Side-chain choices in an antibody Fv against a DUF2533 protein

The target was a DUF2533 domain-containing protein from Bacillaceae. Its site combined hydrophobic and charged helical surfaces with an adjoining loop.

Target sequence: MSVHKGISDQLRQKNREISLFIQLDKEREAAITAAVDRCEANEPFTTDRINELASQINELAKQGSIPTRTYVTNAMIEEYVQKRR

Starting Fv: VH: QVQLVQSGAEVKKPGSSVKVSCKASGGSFVDYAYSWVRQAPGQGLEYLGEVILLLDTTNYNKKFKGRVTITADKSTSTAYMELSSLRSEDTAVYYCARGNILHLGGGDALGYWGQGTMVTVSS VL: DVVMTQSPLSLPVTLGQPASISCRSSQSVRRLFEPAALNWFQQRPGQSPRRLIYKGSTLDSGVPDRFSGSGSGTDFTLKISRVEAEDVGVYYCMQSFQLPLTFGQGTKLEIK

Here is the predicted structure of the unmutated complex.
């Protein structure tokens, strides 16, 4: 009955990849919000965590329909905060 | 080439239920979200809900609170929408539509539509 | 729920002239540094909706380049550079940023 398990295993693998993407993407969004908040408060910030998460997402995206995410620089955060003024 | 072929028109009495089918071809059935959207005569478009087989998830517009049931059968590549406790204001064309399952983070939704199924609720 | 508001609701246009349809969301429908989750649909009389534009400005396959989408955040515009007879129908914006998916009220484009 390994044929039946093979199909179920493929479905479960796709499910795990999408669940991982959802978790990474949520963490990335939280990290962006944190960097923007620190920049607005004139506090030191980095985009390292944002880009670690984007790298992991983009690795998953090689395997199918998972979307890619943009790498974010300090300048992009700074420009965004300045434009809101 | 993607096709979504829906079941035929239905005439129903108030208080009954209707189940509309949507058979998909042209791609892997399980890789997409299948959504249901309705349009009352002369009115706009209204989202009912969706099924996502890969996530074993069904999402519903809370406006319909328990009257809508959306299912799918991967062996026949068919999605279903059932609307219960029908009222005259449920008279509408019901569409199925297909989009990417990861639309929660952005923008590639409802790229392919079925032909629509007219459901008429009258006494 | 995200409320999508279209303007105008009725748009009579002379053939060959440009047309512009506005769509506003009650909250942002994009993540920072990503495309907007904003879609435009055309529904010709008696037909199913057809997607024209997704991700705010990306033309769908087979859509003529006289259609364009622009905007970000909460304000979006669909433009037709030169209206043709086949463009008659109702146009809807839709956000796909969060569930439930929500549509604008529709803009009925007619030839004067």
């Amino acid at each position: 009955m390994s044929v039946h398990k093979g199909i179920s295993d493929q479905l479960r693998q796709k499910n795990r990849e999408i669940s991982l993407f959802i978790q990474l993407d949520k963490e990335r969004e939280a990290a962006i919000t944190a960097a923007v908040d620190r920049c607005e408060a004139n506090e030191p910030f980095t985009t390292d965590r944002i880009n670690e998460l984007a790298s992991q997402i983009n690795e998953l995206a090689k395997q199918g329909s998972i979307p890619t995410r943009t790498y974010v620089t300090n300048a992009m955060i700074e420009e965004y905060v300045q434009k809101r003024r | 080439q993607v096709q979504l072929v829906q079941s035929g028109a239905e005439v129903k009495k108030p208080g009954s239920s209707v189940k509309v089918s949507c058979k998909a071809s042209g791609g892997s059935f399980v890789d997409y979200a299948y959504s249901w959207v309705r349009q009352a005569p002369g009115q706009g478009l209204e989202y009912l809900g969706e099924v996502i087989l890969l996530l074993d998830t069904t999402n519903y517009n809370k406006k319909f609170k328990g009257r809508v049931t959306i299912t799918a059968d991967k062996s026949t590549s068919t999605a279903y929408m059932e609307l219960s406790s029908l009222r005259s204001e449920d008279t509408a064309v019901y569409y199925c539509a297909r989009g990417n399952i990861l639309h929660l983070g952005g923008g590639d939704a409802l790229g392919y539509w079925g032909q629509g199924t007219m459901v008429t609720v009258s006494s | 729920d995200v409320v999508m508001t279209q303007s105008p609701l009725s748009l009579p246009v002379t053939l060959g002239q440009p047309a512009s349809i506005s769509c506003r969301s009650s909250q942002s429908v994009r993540r920072l540094f990503e495309p907007a989750a904003l879609n435009w649909f055309q529904q010709r009389p008696g037909q199913s909706p057809r997607r024209l534009i997704y991700k705010g400005s990306t033309l769908d396959s087979g859509v003529p380049d006289r259609f364009s989408g622009s905007g970000s955040g909460t304000d979006f515009t669909l433009k037709i550079s030169r209206v043709e007879a086949e463009d008659v129908g109702v146009y809807y914006c839709m956000q796909s940023f969060q569930l439930p998916l929500t549509f604008g009220q529709g803009t009925k484009l007619e030839i004067k």

Residues are numbered sequentially along each chain, without an antibody numbering scheme. All structures and binding outcomes here were computed, and none was measured.

In the starting model, VH D31 formed a salt bridge with target K14, while VH L54 and L55 lay against the helix bearing target K14, N15 and I18. VL R31 paired with target D25 and E29, and VL E34 engaged target R28, R69 and T70. VL L32 and F33 covered a hydrophobic patch made of target I32, V72, M76, I77 and Y80. Each step was made from, and compared with, the best design so far, called the incumbent.

Step 1. Changing G to S at VH position 106, in CDR-H3, was predicted to be beneficial. Glycine had made no steady target contact, whereas serine rested against target P67. VH N100 also gained a hydrogen bond to the backbone of target S65. A small side chain may have helped settle CDR-H3 against the target loop. This variant became the incumbent.

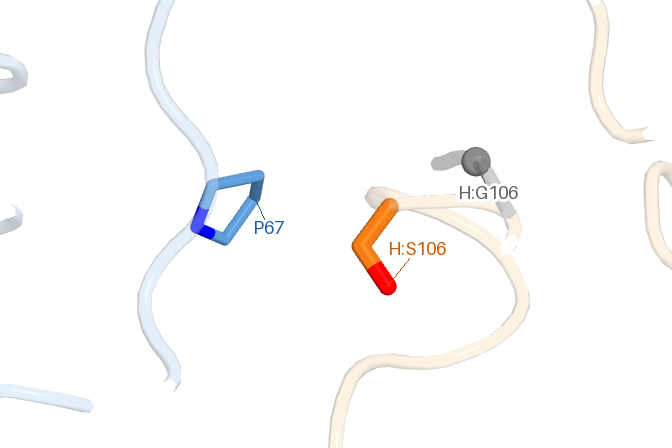
G to S at VH position 106 beside target P67, with the old binder laid onto the new pose, the old residue in gray, the new in orange and the target in blue. These views use one predicted model apiece and draw its polar contacts as dashes; the text follows the consensus of the predictions, so the two can differ.

Step 2. The mutation L to Q at VL position 32 came out behind in the prediction. Leucine had touched target Y80; glutamine reached both target I32 and Y80 and hydrogen-bonded to the latter. The added contacts perhaps failed to repay the cost of removing water from an amide beside a hydrophobic patch. Leucine stayed.

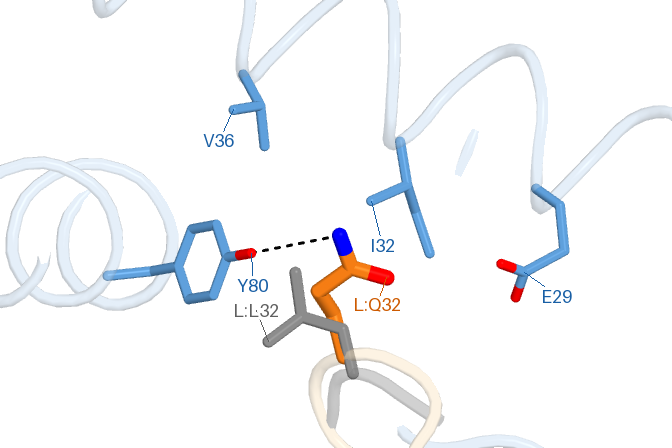
L to Q at VL position 32, with target E29, I32, V36 and Y80.

Step 3. Changing L to K at VH position 54 was predicted to weaken binding. Lysine kept leucine's contacts with target K14 and I18, but the backbone hydrogen bond to target N15 disappeared. Its positive charge also lay close to that of target K14, making repulsion a likely contributor. The incumbent stood.

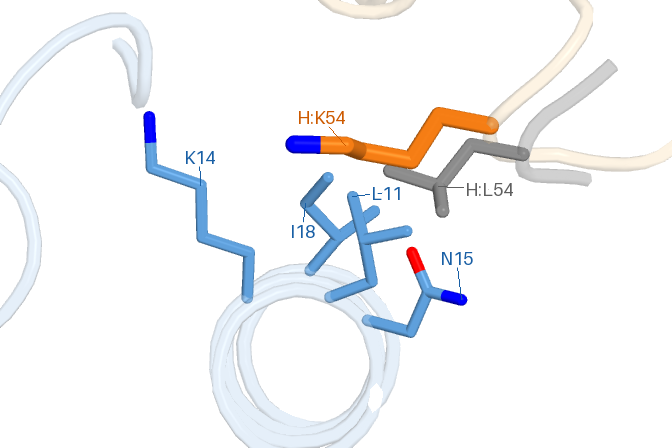
L to K at VH position 54, with target L11, K14, N15 and I18.

Step 4. S to L at VH position 106 gave a predicted loss. Leucine lay against target P67 just as serine had and found no further partner. The contacts did not explain the difference, although the larger side chain may have fitted less comfortably. Serine was retained.

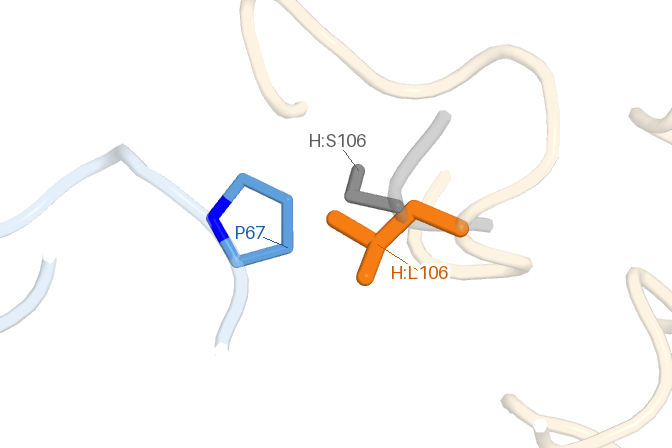
S to L at VH position 106, with target P67.

Step 5. R to G at VL position 31 came out far behind in the prediction and was dropped. Arginine, despite lying near the like-charged target R69, had formed a salt bridge with target D25 and rested against E29. Glycine made no lasting contact, and VL E34 lost its hydrogen bond to the backbone of target T70. New contacts from VH L55 to target I22 and VL L32 to target I32 did not compensate. Removing the side chain probably both emptied the site and loosened CDR-L1.

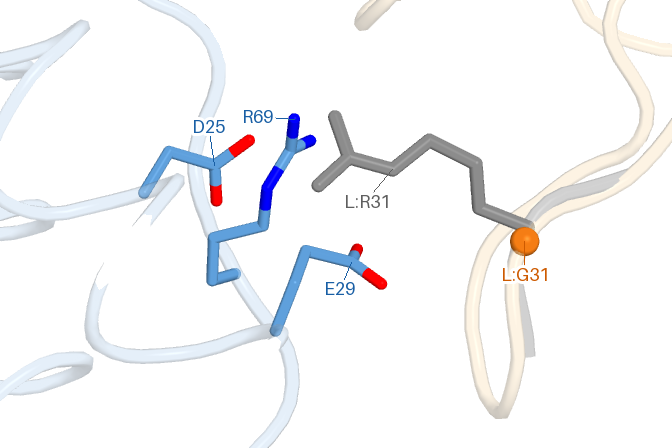
R to G at VL position 31, with target D25, E29 and R69.

Step 6. N to Y at VH position 100 was predicted to be deleterious. Tyrosine preserved the hydrogen bond to the backbone of target S65 and added packing against S65 and P67. However, VH L102 lost contact with target I66 and P67, and VH S106 with P67. The ring seemed to gain its place at its neighbors' expense, and it was not kept.

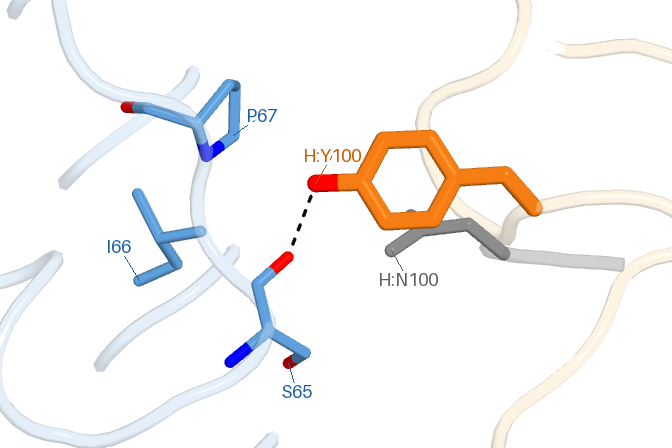
N to Y at VH position 100, with target S65, I66 and P67.

Step 7. N to G at VH position 100, R to L at VL position 31 and L to I at VL position 32 together produced a predicted gain. VH G100 gave up the hydrogen bond to target S65. VL L31 kept contact with target E29, shedding both the salt bridge to target D25 and the charge near target R69. VL I32 touched target I32 as well as Y80. Reduced repulsion and better hydrophobic contact were plausible causes, but this step could not apportion credit. All three mutations entered the incumbent.

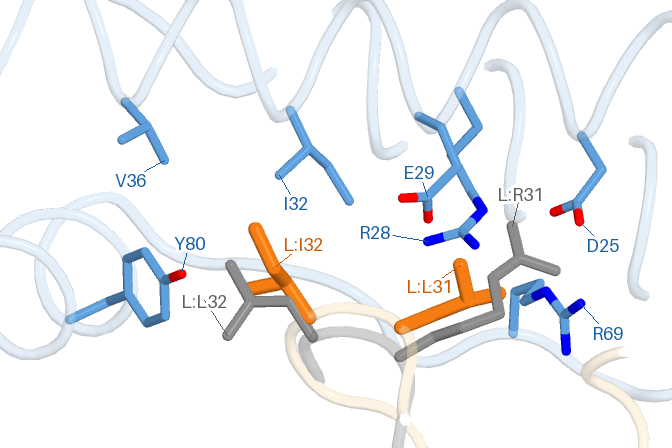
R to L at VL position 31 and L to I at VL position 32, with target D25, E29, I32, R69 and Y80.

Step 8. Combining L to F at VH position 55, S to F at VH position 106 and F to Y at VL position 33 brought a large predicted loss. The original residues had contacted target I18, P67 and the hydrophobic patch, respectively. The variant could not be placed reliably on the target, so its contacts were unknown. Every mutation added bulk, suggesting crowding, but none could be singled out. All were discarded.

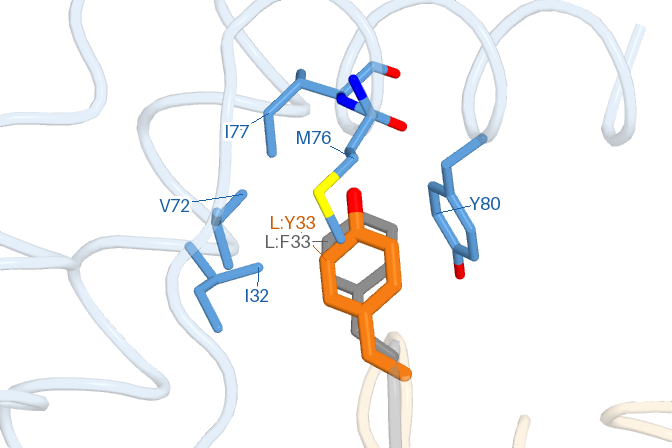
F to Y at VL position 33, with target I32, V72, M76, I77 and Y80.

Step 9. F to D at VL position 33 was predicted to weaken binding greatly. Phenylalanine had nestled among target I32, V72, M76, I77 and Y80, with a backbone hydrogen bond to target T70. With aspartate, the model gave no trustworthy arrangement of the complex. A short, charged side chain would be expected to fill this patch poorly and be costly to bury. Phenylalanine remained.

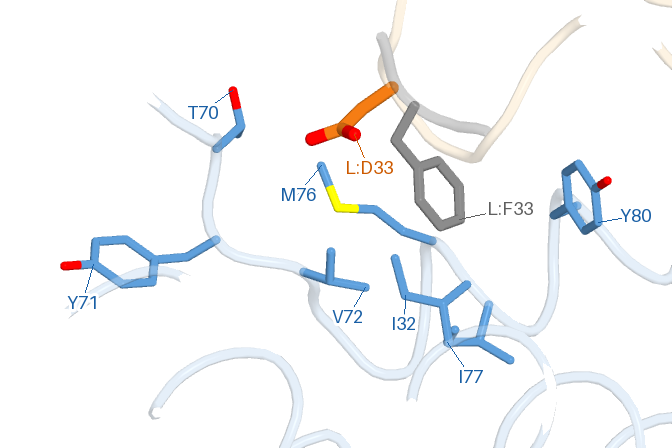
F to D at VL position 33, with target I32, T70, V72, M76, I77 and Y80.

Step 10. L to I at VH position 54 was predicted to be neutral. Leucine by now lay against target L11 and K14, with its backbone hydrogen-bonded to target N15. Isoleucine preserved all this and added packing against N15, while VH L102 lost contact with target I18. The site appeared to accept either aliphatic shape, and the incumbent kept leucine.

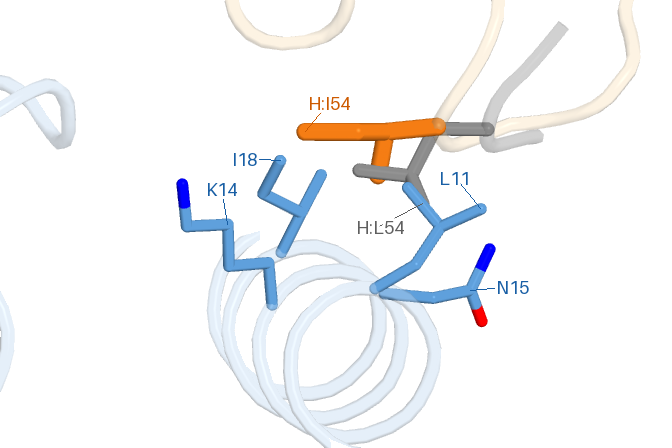
L to I at VH position 54, with target L11, K14, N15 and I18.

Step 11. In VL, L to K at position 31, F to Y at position 33 and E to N at position 34 jointly came out behind in the prediction. Lysine added a salt bridge to target E29. Tyrosine hydrogen-bonded to the backbone of target M76 but lost the contacts with target Y80 and T70. Asparagine traded glutamate's hold on target R69 and T70 for a hydrogen bond to R28, and VH L102 left target P67. A looser grip on the target loop may have outweighed the new polar contacts, though no mutation was isolated. None was kept.

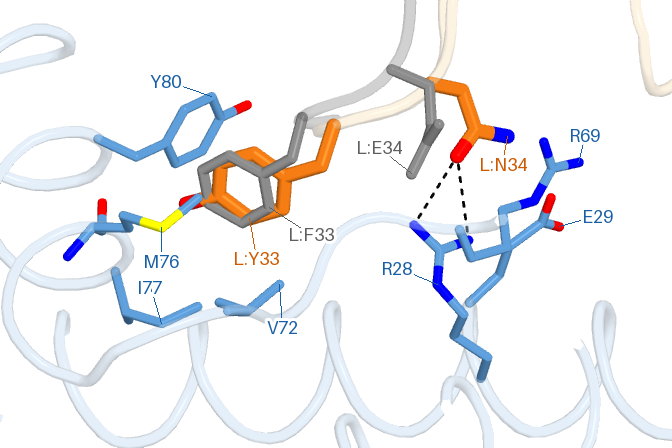
F to Y at VL position 33 and E to N at VL position 34, with target R28, R69, M76 and Y80.

Step 12. With L to Y at VH position 54, the result was a predicted loss. Tyrosine retained contact with target K14 and the backbone hydrogen bond to N15, but touched target I18 instead of L11. VL E34 gained a salt bridge to target R69. The flat ring probably matched this helical surface less well than a compact aliphatic group, and leucine stayed.

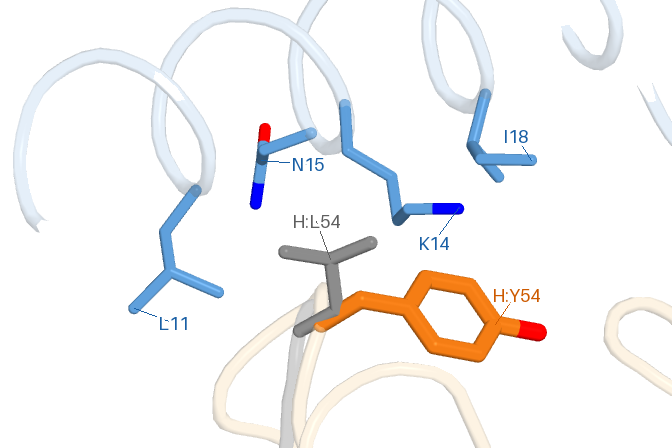
L to Y at VH position 54, with target L11, K14, N15 and I18.

Step 13. S to I at VH position 106 was predicted to be deleterious. Isoleucine still met target P67, and VL E34 gained a salt bridge to target R69, but VH L102 lost its own contact with P67. Together with steps 1 and 4, this suggested that the position suited a small side chain better than either none or a bulky one. Serine was kept.

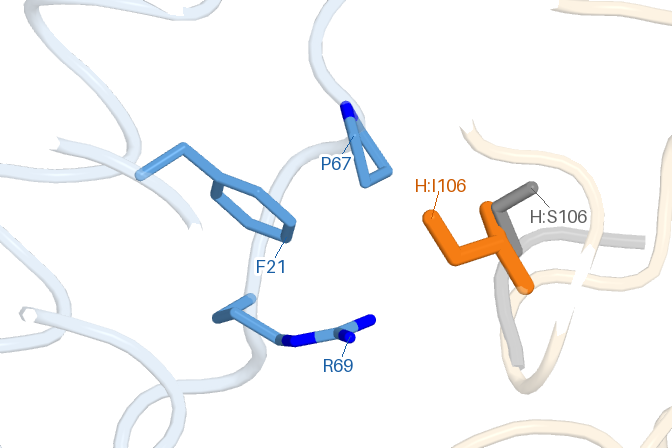
S to I at VH position 106, with target F21, P67 and R69.

Step 14. Changing L to R at VL position 31, back to the starting residue, was predicted to weaken binding. Arginine formed salt bridges with target D25 and E29 but again approached target R69. VH I101 lost target I18 and VH L102 lost I18 and F21, while VH L104 picked up target F21 and P67. Repulsion and a shifted CDR-H3 may have outweighed the salt bridges. Leucine stayed, and this isolated reversal supported a role for it in the gain of step 7.

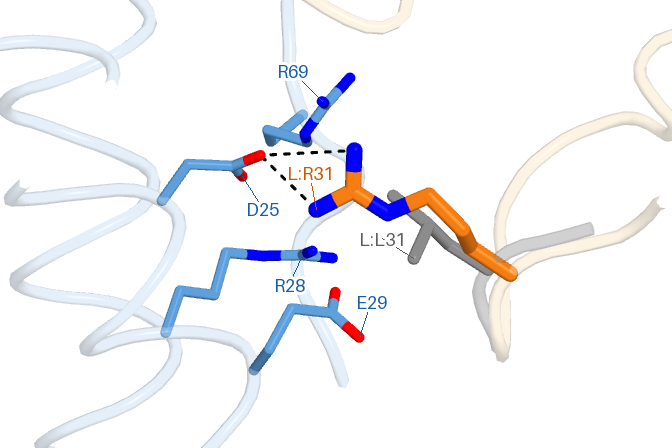
L to R at VL position 31, with target D25, R28, E29 and R69.

Step 15. D to L at VH position 31, L to F at VH position 54 and L to D at VL position 31 together came out far behind in the prediction. No dependable binding geometry emerged. The mutations removed the salt-bridge partner of target K14, enlarged the residue beside target L11 and put an acid where leucine had touched target E29. Any of these could have contributed, and the incumbent was unchanged.

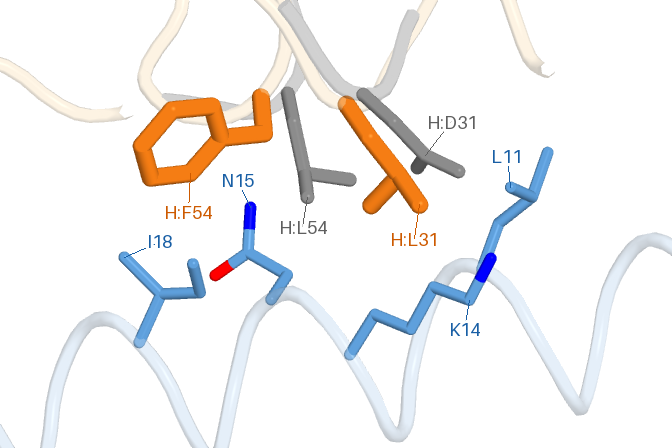
D to L at VH position 31 and L to F at VH position 54, laid onto the earlier design's pose, with target L11, K14, N15 and I18.

Step 16. I to Q at VH position 101 led to a predicted loss. Isoleucine had rested on target I18, whereas glutamine only grazed target S65. VH L104 gained contacts with target F21 and I22, but these apparently did not replace the lost hydrophobic pairing. Isoleucine was retained.

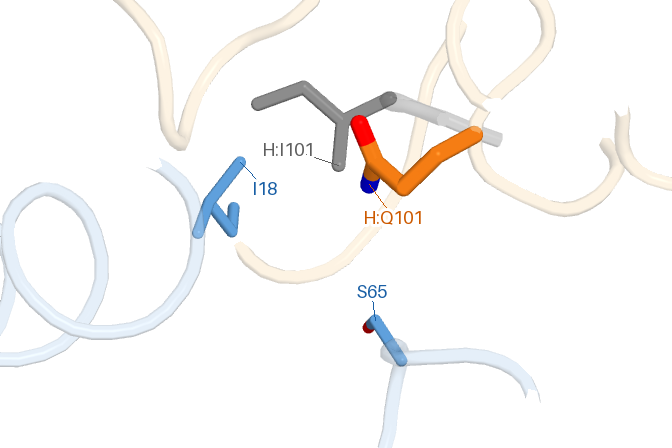
I to Q at VH position 101, with target I18 and S65.

Step 17. L to P at VL position 31 was predicted to be deleterious. Leucine's packing against target E29 dwindled to a marginal contact, although VL E34 gained a salt bridge to target R69. Proline probably offered too little reach and may also have constrained the CDR-L1 backbone. The incumbent stood.

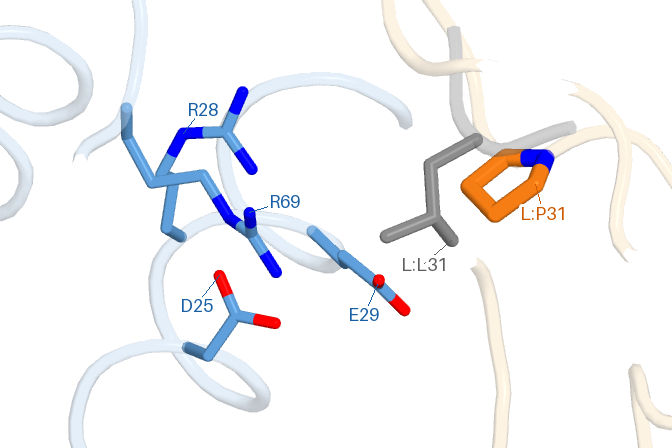
L to P at VL position 31, with target D25, R28, E29 and R69.

Step 18. G to Y at VH position 105 was predicted to strengthen binding. Glycine had merely brushed target R69. Tyrosine lay against target F21 and I22 and made a backbone hydrogen bond to R69. Unlike the tyrosine of step 6, it cost its neighbors no contacts, suggesting that it filled available space over a hydrophobic surface. It was carried forward.

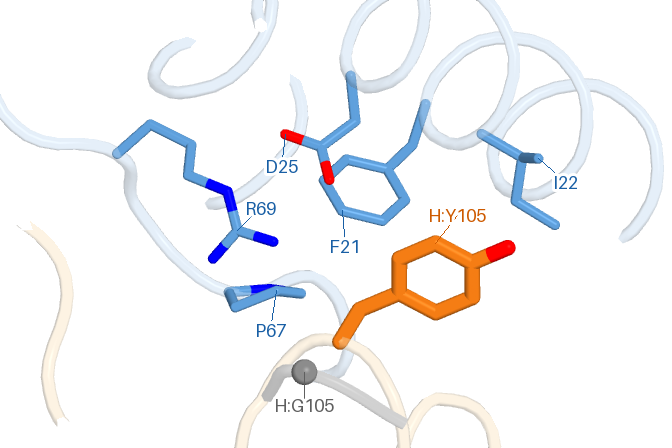
G to Y at VH position 105, with target F21, I22, D25, P67 and R69.

The incumbent after step 18 was the best design overall and came out far ahead of the start in the prediction, with a confidently modelled interface. It differed from the start by VH G100, Y105 and S106 and by VL L31 and I32.

Final Fv: VH: QVQLVQSGAEVKKPGSSVKVSCKASGGSFVDYAYSWVRQAPGQGLEYLGEVILLLDTTNYNKKFKGRVTITADKSTSTAYMELSSLRSEDTAVYYCARGGILHLYSGDALGYWGQGTMVTVSS VL: DVVMTQSPLSLPVTLGQPASISCRSSQSVRLIFEPAALNWFQQRPGQSPRRLIYKGSTLDSGVPDRFSGSGSGTDFTLKISRVEAEDVGVYYCMQSFQLPLTFGQGTKLEIK

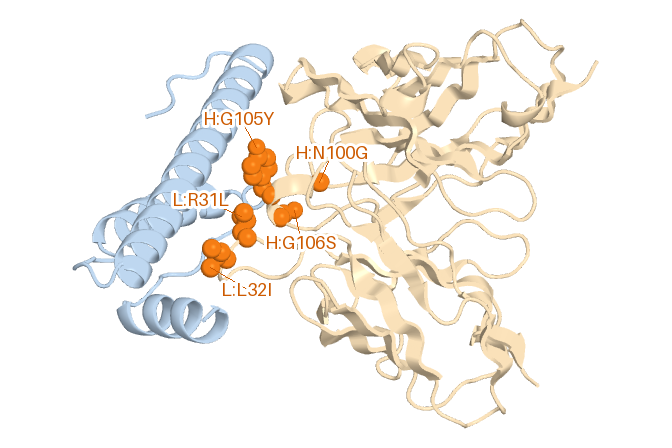
The whole final complex, with the target in pale blue, the binder in pale orange and the side chains that differ from the start as orange spheres.

The predictions favored a binder that covered both hydrophobic regions of the site. On the patch around target I32 and Y80, they favored phenylalanine at VL position 33 beside an aliphatic residue at VL position 32. Across target I18, F21, I22, I66 and P67, the interface was carried by hydrophobic VH L55, I101 and L102 and aromatic VH Y105, with a small serine at VH position 106. Leucine or isoleucine suited VH position 54, and leucine suited VL position 31 despite the nearby target acids. Acidic VH D31 and VL E34 supplied polar contacts to target K14 and to target R28 and T70, respectively, although neither was mutated alone.

The predictions argued against polar or charged replacements at VL positions 32 and 33 and VH position 101, and against lysine or tyrosine at VH position 54. They also disfavored glycine, proline or arginine at VL position 31 and bulky residues at VH positions 100 and 106. Added bulk was favored where it reached hydrophobic target surface and left neighboring contacts intact.